# Fitting a minibinder to a sigma-70 factor

A site that mixes oily side chains with charged ones poses a chemical problem: a binder must cover the nonpolar surface without stranding charges away from water or a partner. The target here, the DNA-directed RNA polymerase sigma-70 factor from Actinomycetes, presents such a site, with leucines and tryptophans among arginines and aspartates.

Target sequence, possibly a single domain: MTSDDRRQRFEALAPAVIDAIRRYLARRTDPATADDVLSETLLICWRRLDEMPGEHLPWAYGVARRCLANAERAHRRQERLAVRIAALDGFVVAPPEPADDELAAAMAGLRGEDAEILRLWAWEDLAPAQIAAVLGITANATSIRLHRAKQRLRDELRKTGAAAGHEESTEGRRP

Starting binder, a helical protein of 71 residues: DKKKKFKKAIEELEKYAEKAKKKGDPYYYKLKFYLKYYYWMLDSADFEKEADEIYDKLKKIVDKVKKKYKQ

Modelled complex:
Amino acid sequence: MTSDDRRQRFEALAPAVIDAIRRYLARRTDPATADDVLSETLLICWRRLDEMPGEHLPWAYGVARRCLANAERAHRRQERLAVRIAALDGFVVAPPEPADDELAAAMAGLRGEDAEILRLWAWEDLAPAQIAAVLGITANATSIRLHRAKQRLRDELRKTGAAAGHEESTEGRRP
Amino acid sequence: DKKKKFKKAIEELEKYAEKAKKKGDPYYYKLKFYLKYYYWMLDSADFEKEADEIYDKLKKIVDKVKKKYKQ
């Protein structure tokens, strides 16, 4: 296969991959980290183009997830300085977290693994088989974990609702 | 029936999610998550047992969103 053939194939898929990965990263990290991880993800996709399956987005999400984890580990090693700068800026590119956000509170109550599988399902709109490709586990294991994560989210949402004192006006007999 | 009423509320929430998306409002991602979750609950085996509680929560979200976009 010629270099022109590889270039043409990559250029055909790159717009969709760039858009999907940029949105994926914007929901999970700051703009500077997102730009760095996007660039690294695209380089890996180019290098390993022959390994990319026909359904390329779940595979590309898997690459981005690993690159983001690497970047976050590197940031932790530099955290003392970067945390001071980020604290002064006080900025994160993510949906606003208002005081009335029961979903954000429920998600914060979950383990990181449960929260991530739920985000892949809800934000990236992935089916269990696609999530399995992202996480590098079996489709069966993914289905089980996703189902349990949804149940745990439901339990957390019940806690948030109950904590809000929703039933104080009902019946009125409670001590 | 209860499923029909629940689905109607979800569809109303979808309309506000489209408004948020068009405005570029990051609130869209919260609504998208709620939509995925409540559609899952609609098809859940536990739906019928908890339908009234689930509907009340969904209705509160829809009312809150209506308020947000009435300005």

All structures and binding effects below are computed estimates that only experiments could confirm. Every mutation is made in the binder, and each mutant is built from and compared with the reference, meaning the best design so far.

## 1. What does methionine in place of Phe33 do?

Predicted affinity increases, and this mutant becomes the reference. From the binder's second helix, Phe33 reaches into a largely nonpolar pocket formed by target Leu103, Met107, Leu118, Arg119, Ala122, Trp123 and Leu153. Methionine keeps all of these except Leu153. Meanwhile, binder Lys30 gains a salt bridge to target Asp100, and binder Lys32 settles against target Ala122. A flexible, oily side chain may fit here more comfortably than a rigid ring.

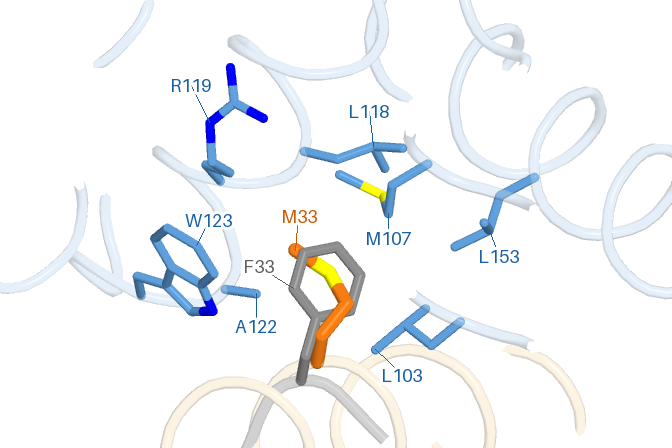
Methionine in place of Phe33 near target Leu103, Met107, Leu118 and Trp123, with the old side chain gray, the new one orange and target residues blue. Dashes in these pictures mark polar contacts in a single prediction; only those that persist from model to model count as bonds in the text.

## 2. How do asparagine in place of Lys30 and tryptophan in place of Met33 fare?

Together they are predicted to weaken binding greatly. Position 30 trades salt bridges with target Asp100 and Asp101 for a hydrogen bond to Asp101. Tryptophan occupies the pocket and regains target Leu153, but binder Lys32 loses its contact with target Ala122. The large ring may crowd the site, although the two mutations cannot be judged separately.

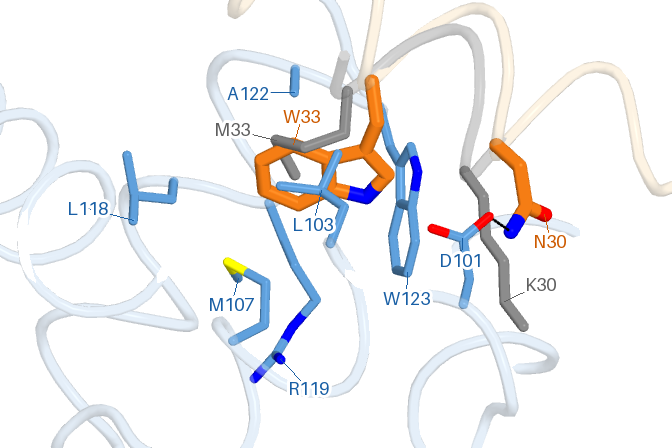
Asparagine in place of Lys30 and tryptophan in place of Met33, with target Asp101, Leu103, Met107 and Trp123.

## 3. What follows from proline in place of Met41 and valine in place of Glu50?

Predicted affinity decreases sharply, and the binder can no longer be placed reliably. In the reference, Met41 rests against target Arg154, which Glu50 only grazes from the third helix. Proline lacks the backbone NH that a helix uses for hydrogen bonding, so distortion of the second helix is a plausible cause.

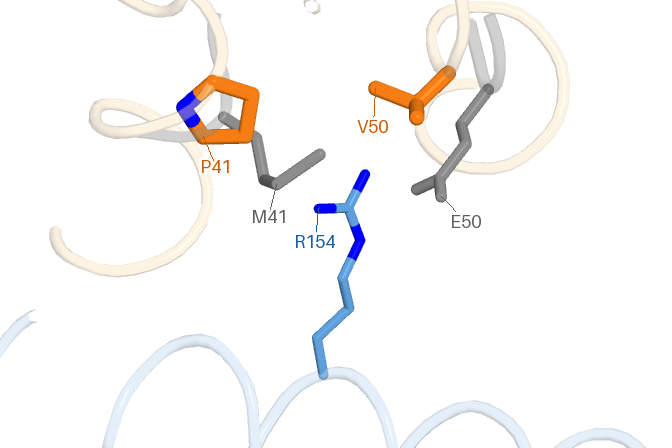
Proline in place of Met41 and valine in place of Glu50, beside target Arg154.

## 4. What happens with glutamate in place of Tyr37 and leucine in place of Lys57?

The pair is predicted to be strongly deleterious. In the reference, Tyr37 lies against target Leu153, Arg154 and Leu157, and Lys57 hydrogen-bonds to the backbone of that Leu157. The mutant docks differently: Glu37 pairs with target Arg23 and Arg27, while Leu57 finds no lasting partner. A carboxylate probably suits the leucine-rich patch poorly, though either mutation could drive the move.

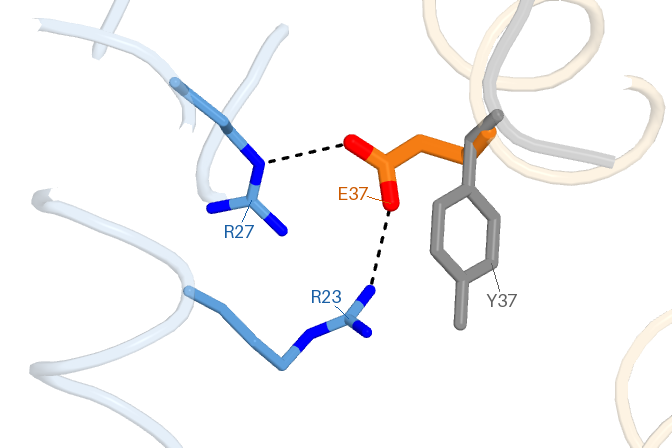
Glutamate in place of Tyr37 with target Arg23 and Arg27, the old binder overlaid on the new pose.

## 5. What is the effect of arginine in place of Lys32 and aspartate in place of Tyr37?

This mutant underperforms badly in silico. Lys32 in the reference touches target Ala122, hydrogen-bonds to the Trp123 backbone and pairs with Asp125. The binder again shifts, leaving Arg32 against target Leu103 and Asp37 paired with target Arg23 and Arg27. Both acids tried at position 37 end up at these arginines, which suggests that new salt bridges there cannot replace the original fit.

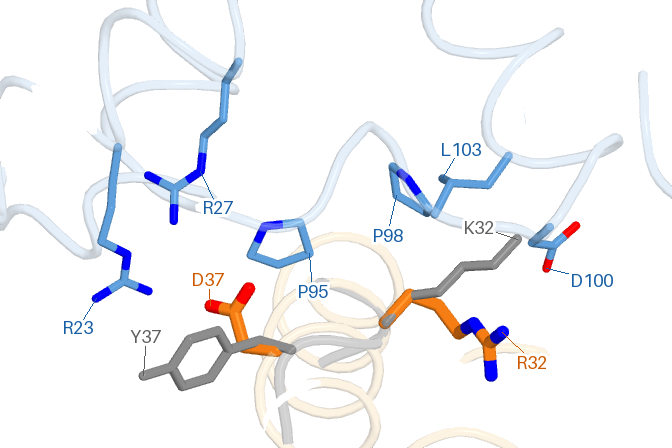
Arginine in place of Lys32 and aspartate in place of Tyr37 near target Arg23, Arg27 and Leu103, the old binder overlaid on the new pose.

## 6. What comes of glycine in place of Lys32 and arginine in place of Lys57?

These mutations are predicted to diminish binding severely, and the docking becomes uncertain. Glycine removes the side chain that engages target Trp123 and Asp125, and it tends to destabilize helices. Arginine keeps the charge of Lys57 but may not reproduce its hydrogen bond to target Leu157. Either change could be responsible.

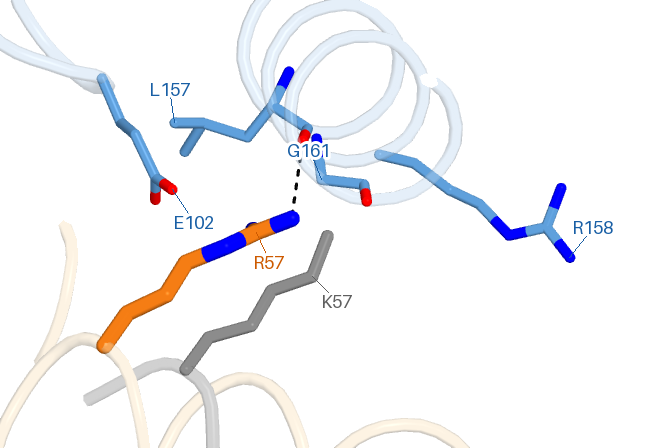
Arginine in place of Lys57, with target Glu102, Leu157 and Arg158.

## 7. How does the binder respond to tyrosine in place of Met33 and alanine in place of Tyr34?

Predicted affinity decreases steeply, with no dependable model of the complex. Tyrosine brings a rigid ring and a hydroxyl to the position that fills the oily pocket. Alanine removes the ring with which Tyr34 leans on target Leu103, along with the hydroxyl available to bond to that residue's backbone. The pocket and its rim may both suffer.

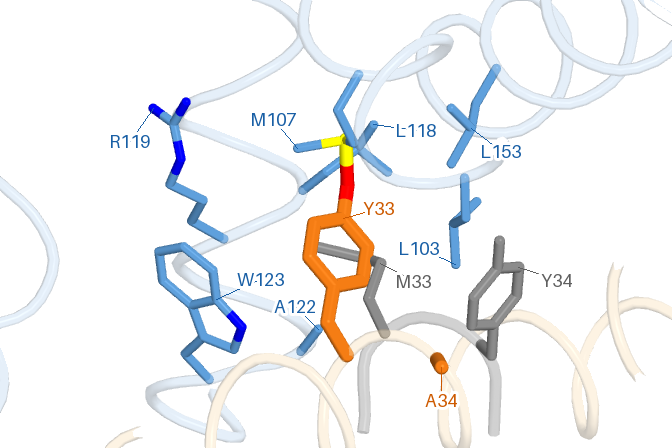
Tyrosine in place of Met33 and alanine in place of Tyr34, with target Leu103, Met107, Leu118 and Trp123.

## 8. What does leucine in place of Lys57 do alone?

It is predicted to weaken binding greatly, and no trustworthy binding arrangement emerges. Leucine's side chain cannot donate the hydrogen bond that lysine makes to the backbone of target Leu157, and this reference may depend on it. Tyr37 therefore need not bear all the blame for mutant 4.

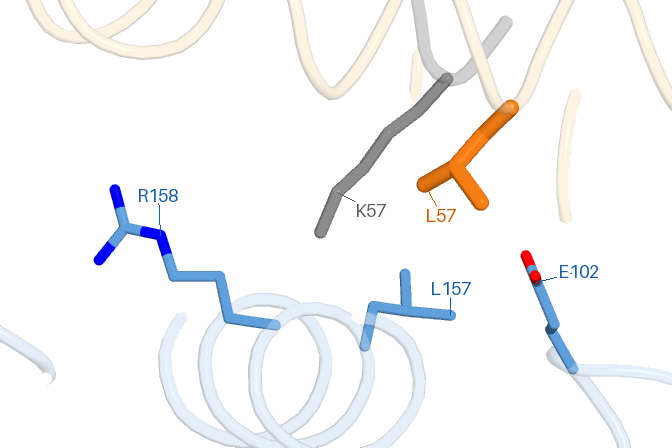
Leucine in place of Lys57, near target Glu102, Leu157 and Arg158.

## 9. What results from aspartate in place of Lys30 and threonine in place of Ile54?

The mutant outperforms the reference in silico and replaces it, so both mutations carry forward. Position 30 gives up its salt bridges to target Asp100 and Asp101. The new aspartate touches target Leu103 but sits near Asp101, whose charge should repel it. Position 54, in the third helix, has no persistent target contact before or after. The contacts do not explain the gain, and neither mutation can claim it alone.

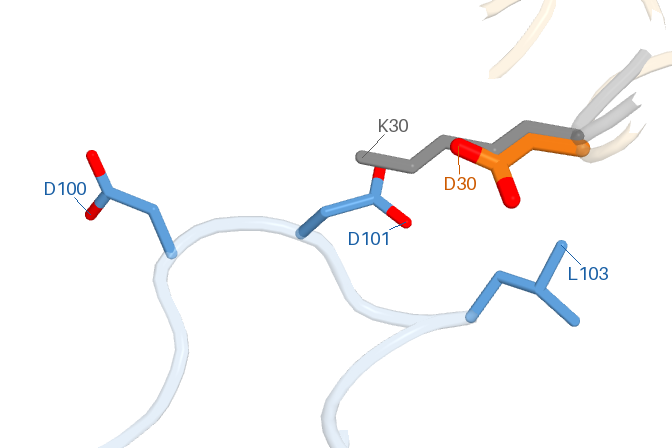
Aspartate in place of Lys30, with target Asp100, Asp101 and Leu103.

## 10. What do glutamate in place of Leu42 and valine in place of Glu50 do?

They are predicted to be neutral, and the reference stays. Position 42 remains off the interface. Glu50 forms a salt bridge with target Arg154 in this reference, whereas valine only brushes target Arg158. Elsewhere, binder Tyr27 gains contacts with target Ala99 and Asp100, and binder Asp30 is no longer close to target Asp101, changes that may offset the loss. Tolerance of valine here points toward proline as the problem in mutant 3, although the reference has changed.

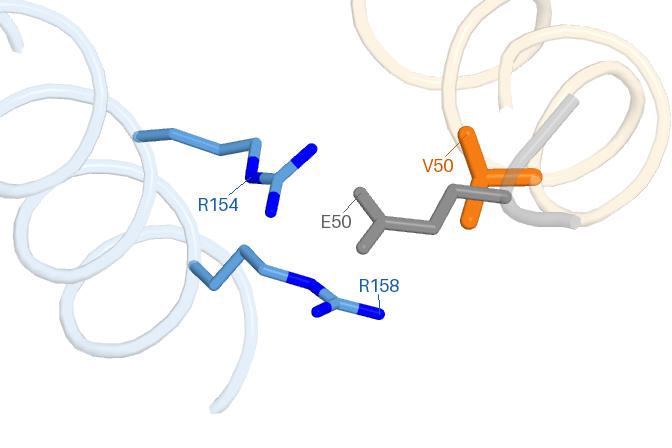
Valine in place of Glu50, with target Arg154 and Arg158.

## 11. How do asparagine in place of Trp40 and lysine in place of Ile61 perform?

Predicted affinity is about the same, so neither is kept. Asparagine retains tryptophan's contacts with target Trp121 and Lys150 but loses Gln151. Ile61 scarcely reaches target Glu102, while lysine forms salt bridges with both Glu102 and Asp100. Binder Tyr27 and Asp30 change contacts as in mutant 10. Gains may balance losses, so the large ring is not proven dispensable.

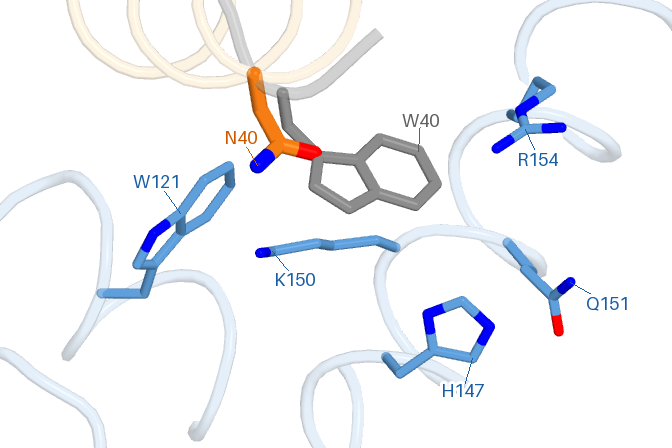
Asparagine in place of Trp40, with target Trp121, Lys150 and Gln151.

## 12. What happens with glutamine in place of Glu53 and leucine in place of Lys57?

The combination is predicted to boost binding and becomes the reference. Gln53 lies against target Arg158, which glutamate only skims. Position 57 moves from Arg158 to target Glu102 and Leu157, and binder Lys60 gains a salt bridge with Glu102.

Why does the leucine of mutant 8 fare differently here? In the reference carrying Asp30 and Thr54, Lys57 already lacks its backbone hydrogen bond and rests beside a positive arginine, so replacing it may cost little. Gln53 may also contribute.

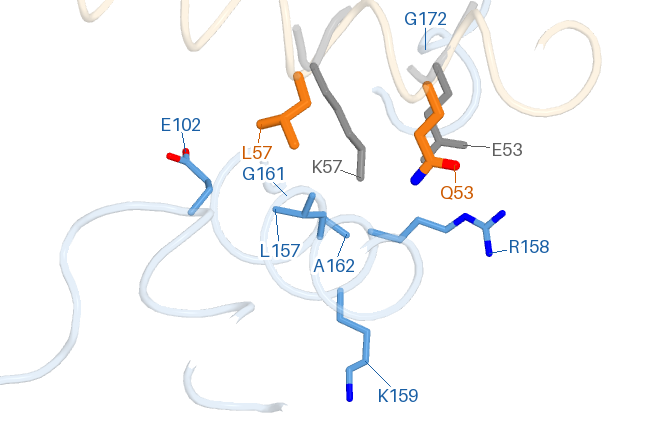
Glutamine in place of Glu53 and leucine in place of Lys57, with target Glu102, Leu157 and Arg158.

## 13. What is the effect of lysine in place of Glu11 and leucine in place of Val65?

Predicted binding hardly changes, and the reference stands. Neither position 11 in the first helix nor position 65 in the third keeps contact with the target, before or after, which probably explains the tolerance. Binder Leu57 loses its contact with target Leu157 without evident cost.

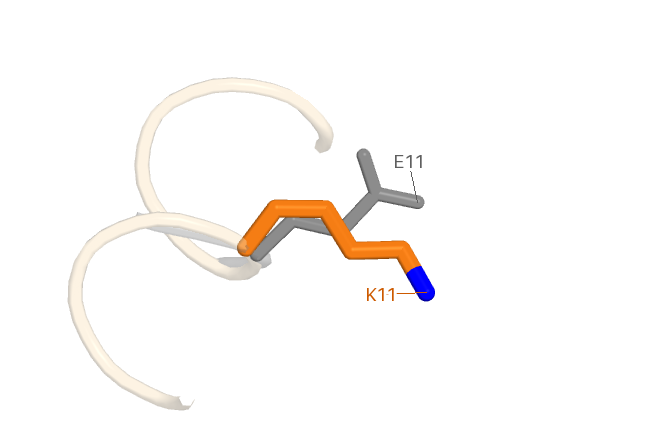
Lysine in place of Glu11, with no target residue near enough to draw.

## 14. What follows from alanine in place of Leu57 and methionine in place of Ile61?

Predicted affinity decreases substantially. Alanine loses leucine's contacts with target Glu102 and Leu157, and position 61 merely swaps a faint touch on Glu102 for one on Asp101. Binder Glu50, Gln53 and Lys60 also lose contacts with target Arg154, Arg158 and Glu102, respectively. The third helix seems to loosen, perhaps because alanine is too short to support it, though methionine may play a part.

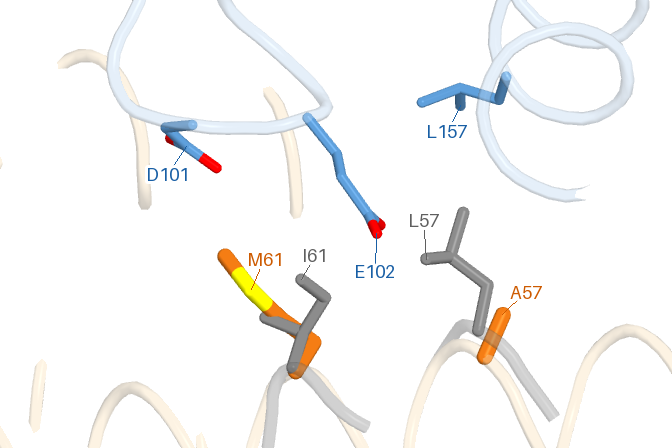
Alanine in place of Leu57 and methionine in place of Ile61, with target Asp101, Glu102 and Leu157.

## 15. What does glutamine in place of Asp52 do?

It is predicted to be neutral and is not retained. Asp52 touches Arg174 in the target's terminal loop. Glutamine loses this contact, while binder Ile61 settles against target Glu102. The loop contact appears to be worth little.

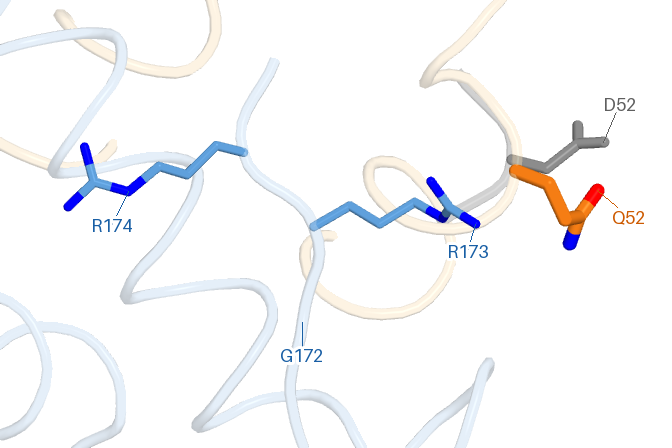
Glutamine in place of Asp52, near target Arg173 and Arg174.

## 16. How do arginine in place of Lys36 and glutamate in place of Asp52 fare?

The mutant roughly matches the reference in silico and does not replace it. Arginine preserves lysine's contacts with target Trp121 and Ala122 and its salt bridge to Asp125, adding a hydrogen bond to the Trp121 backbone. Glu52 loses target Arg174, and binder Ile61 again meets target Glu102. Either long, positive side chain seems adequate at position 36.

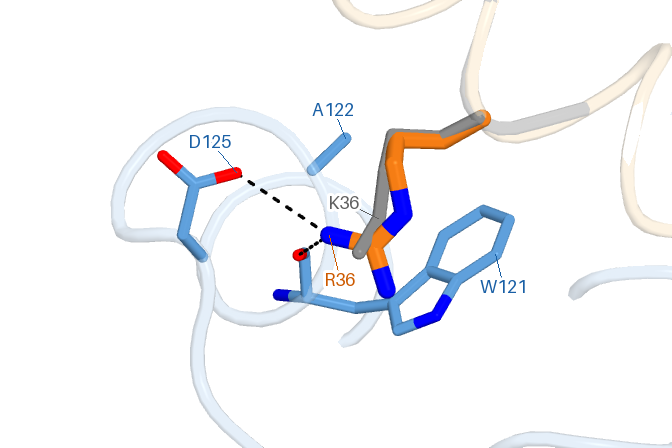
Arginine in place of Lys36, with target Trp121, Ala122 and Asp125.

## 17. What comes of glutamine in place of Met33 and tryptophan in place of Glu50?

The pair is predicted to be highly deleterious. Glutamine keeps target Leu103 and Ala122 but loses Met107, Leu118 and Arg119. Tryptophan lies against target Arg154 and Arg158, without the salt bridge that Glu50 makes to Arg158 in this reference. Since mutant 10 tolerates losing the glutamate, a polar amide in the oily pocket is the likelier cause, though tryptophan's bulk could matter too.

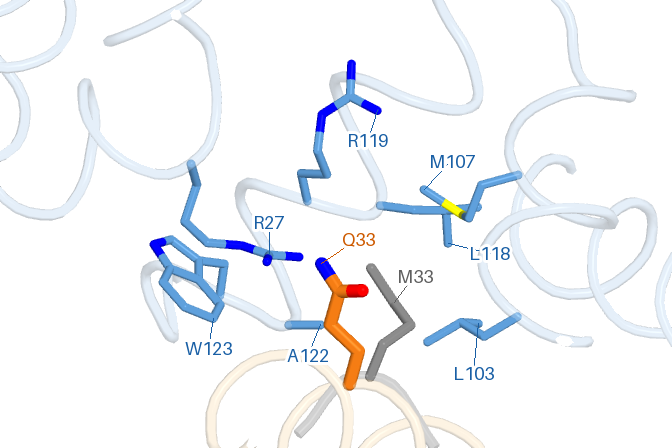
Glutamine in place of Met33, with target Leu103, Met107, Leu118, Arg119 and Ala122.

## What the target wants from a binder

The best design overall is mutant 12, which carries Asp30, Met33, Gln53, Thr54 and Leu57. It far outperforms the starting binder in silico, and its interface is modelled with confidence.

Its sequence: DKKKKFKKAIEELEKYAEKAKKKGDPYYYDLKMYLKYYYWMLDSADFEKEADQTYDLLKKIVDKVKKKYKQ

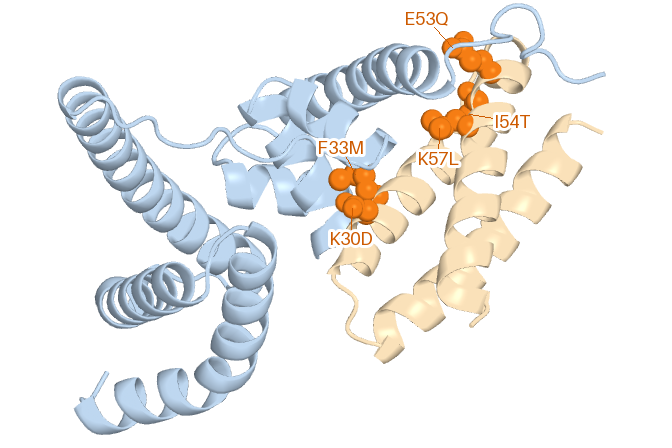
The whole final complex, with the target pale blue, the binder pale orange and side chains that differ from the start as orange spheres.

The predictions favor an interface centered on the binder's second helix. Position 33 does best with flexible, nonpolar methionine in the pocket around target Leu103, Met107 and Leu118. Tyrosines at 29, 34 and 37 cover target Trp123, Leu103 and the Leu153–Leu157 patch, respectively, while Trp40 and Met41 extend the contact to target Trp121 and Arg154. Long, positive side chains at 32 and 36 complement target Asp125.

On the third helix, the favored design sets Asp46, Glu50 and Gln53 against target Arg154 and Arg158, and Lys60 and Lys64 against the acidic Asp101–Glu102 stretch. Leucine at 57 is favored only in the company of Asp30, Gln53 and Thr54. Positions 11, 42, 52 and 65 appear tolerant of the changes tried.

The predictions argue against tryptophan, tyrosine or glutamine at 33, acids at 37, glycine at 32, proline at 41, and alanine at 34 or 57. Each of these comes from a double mutant, so the individual warnings remain inferences.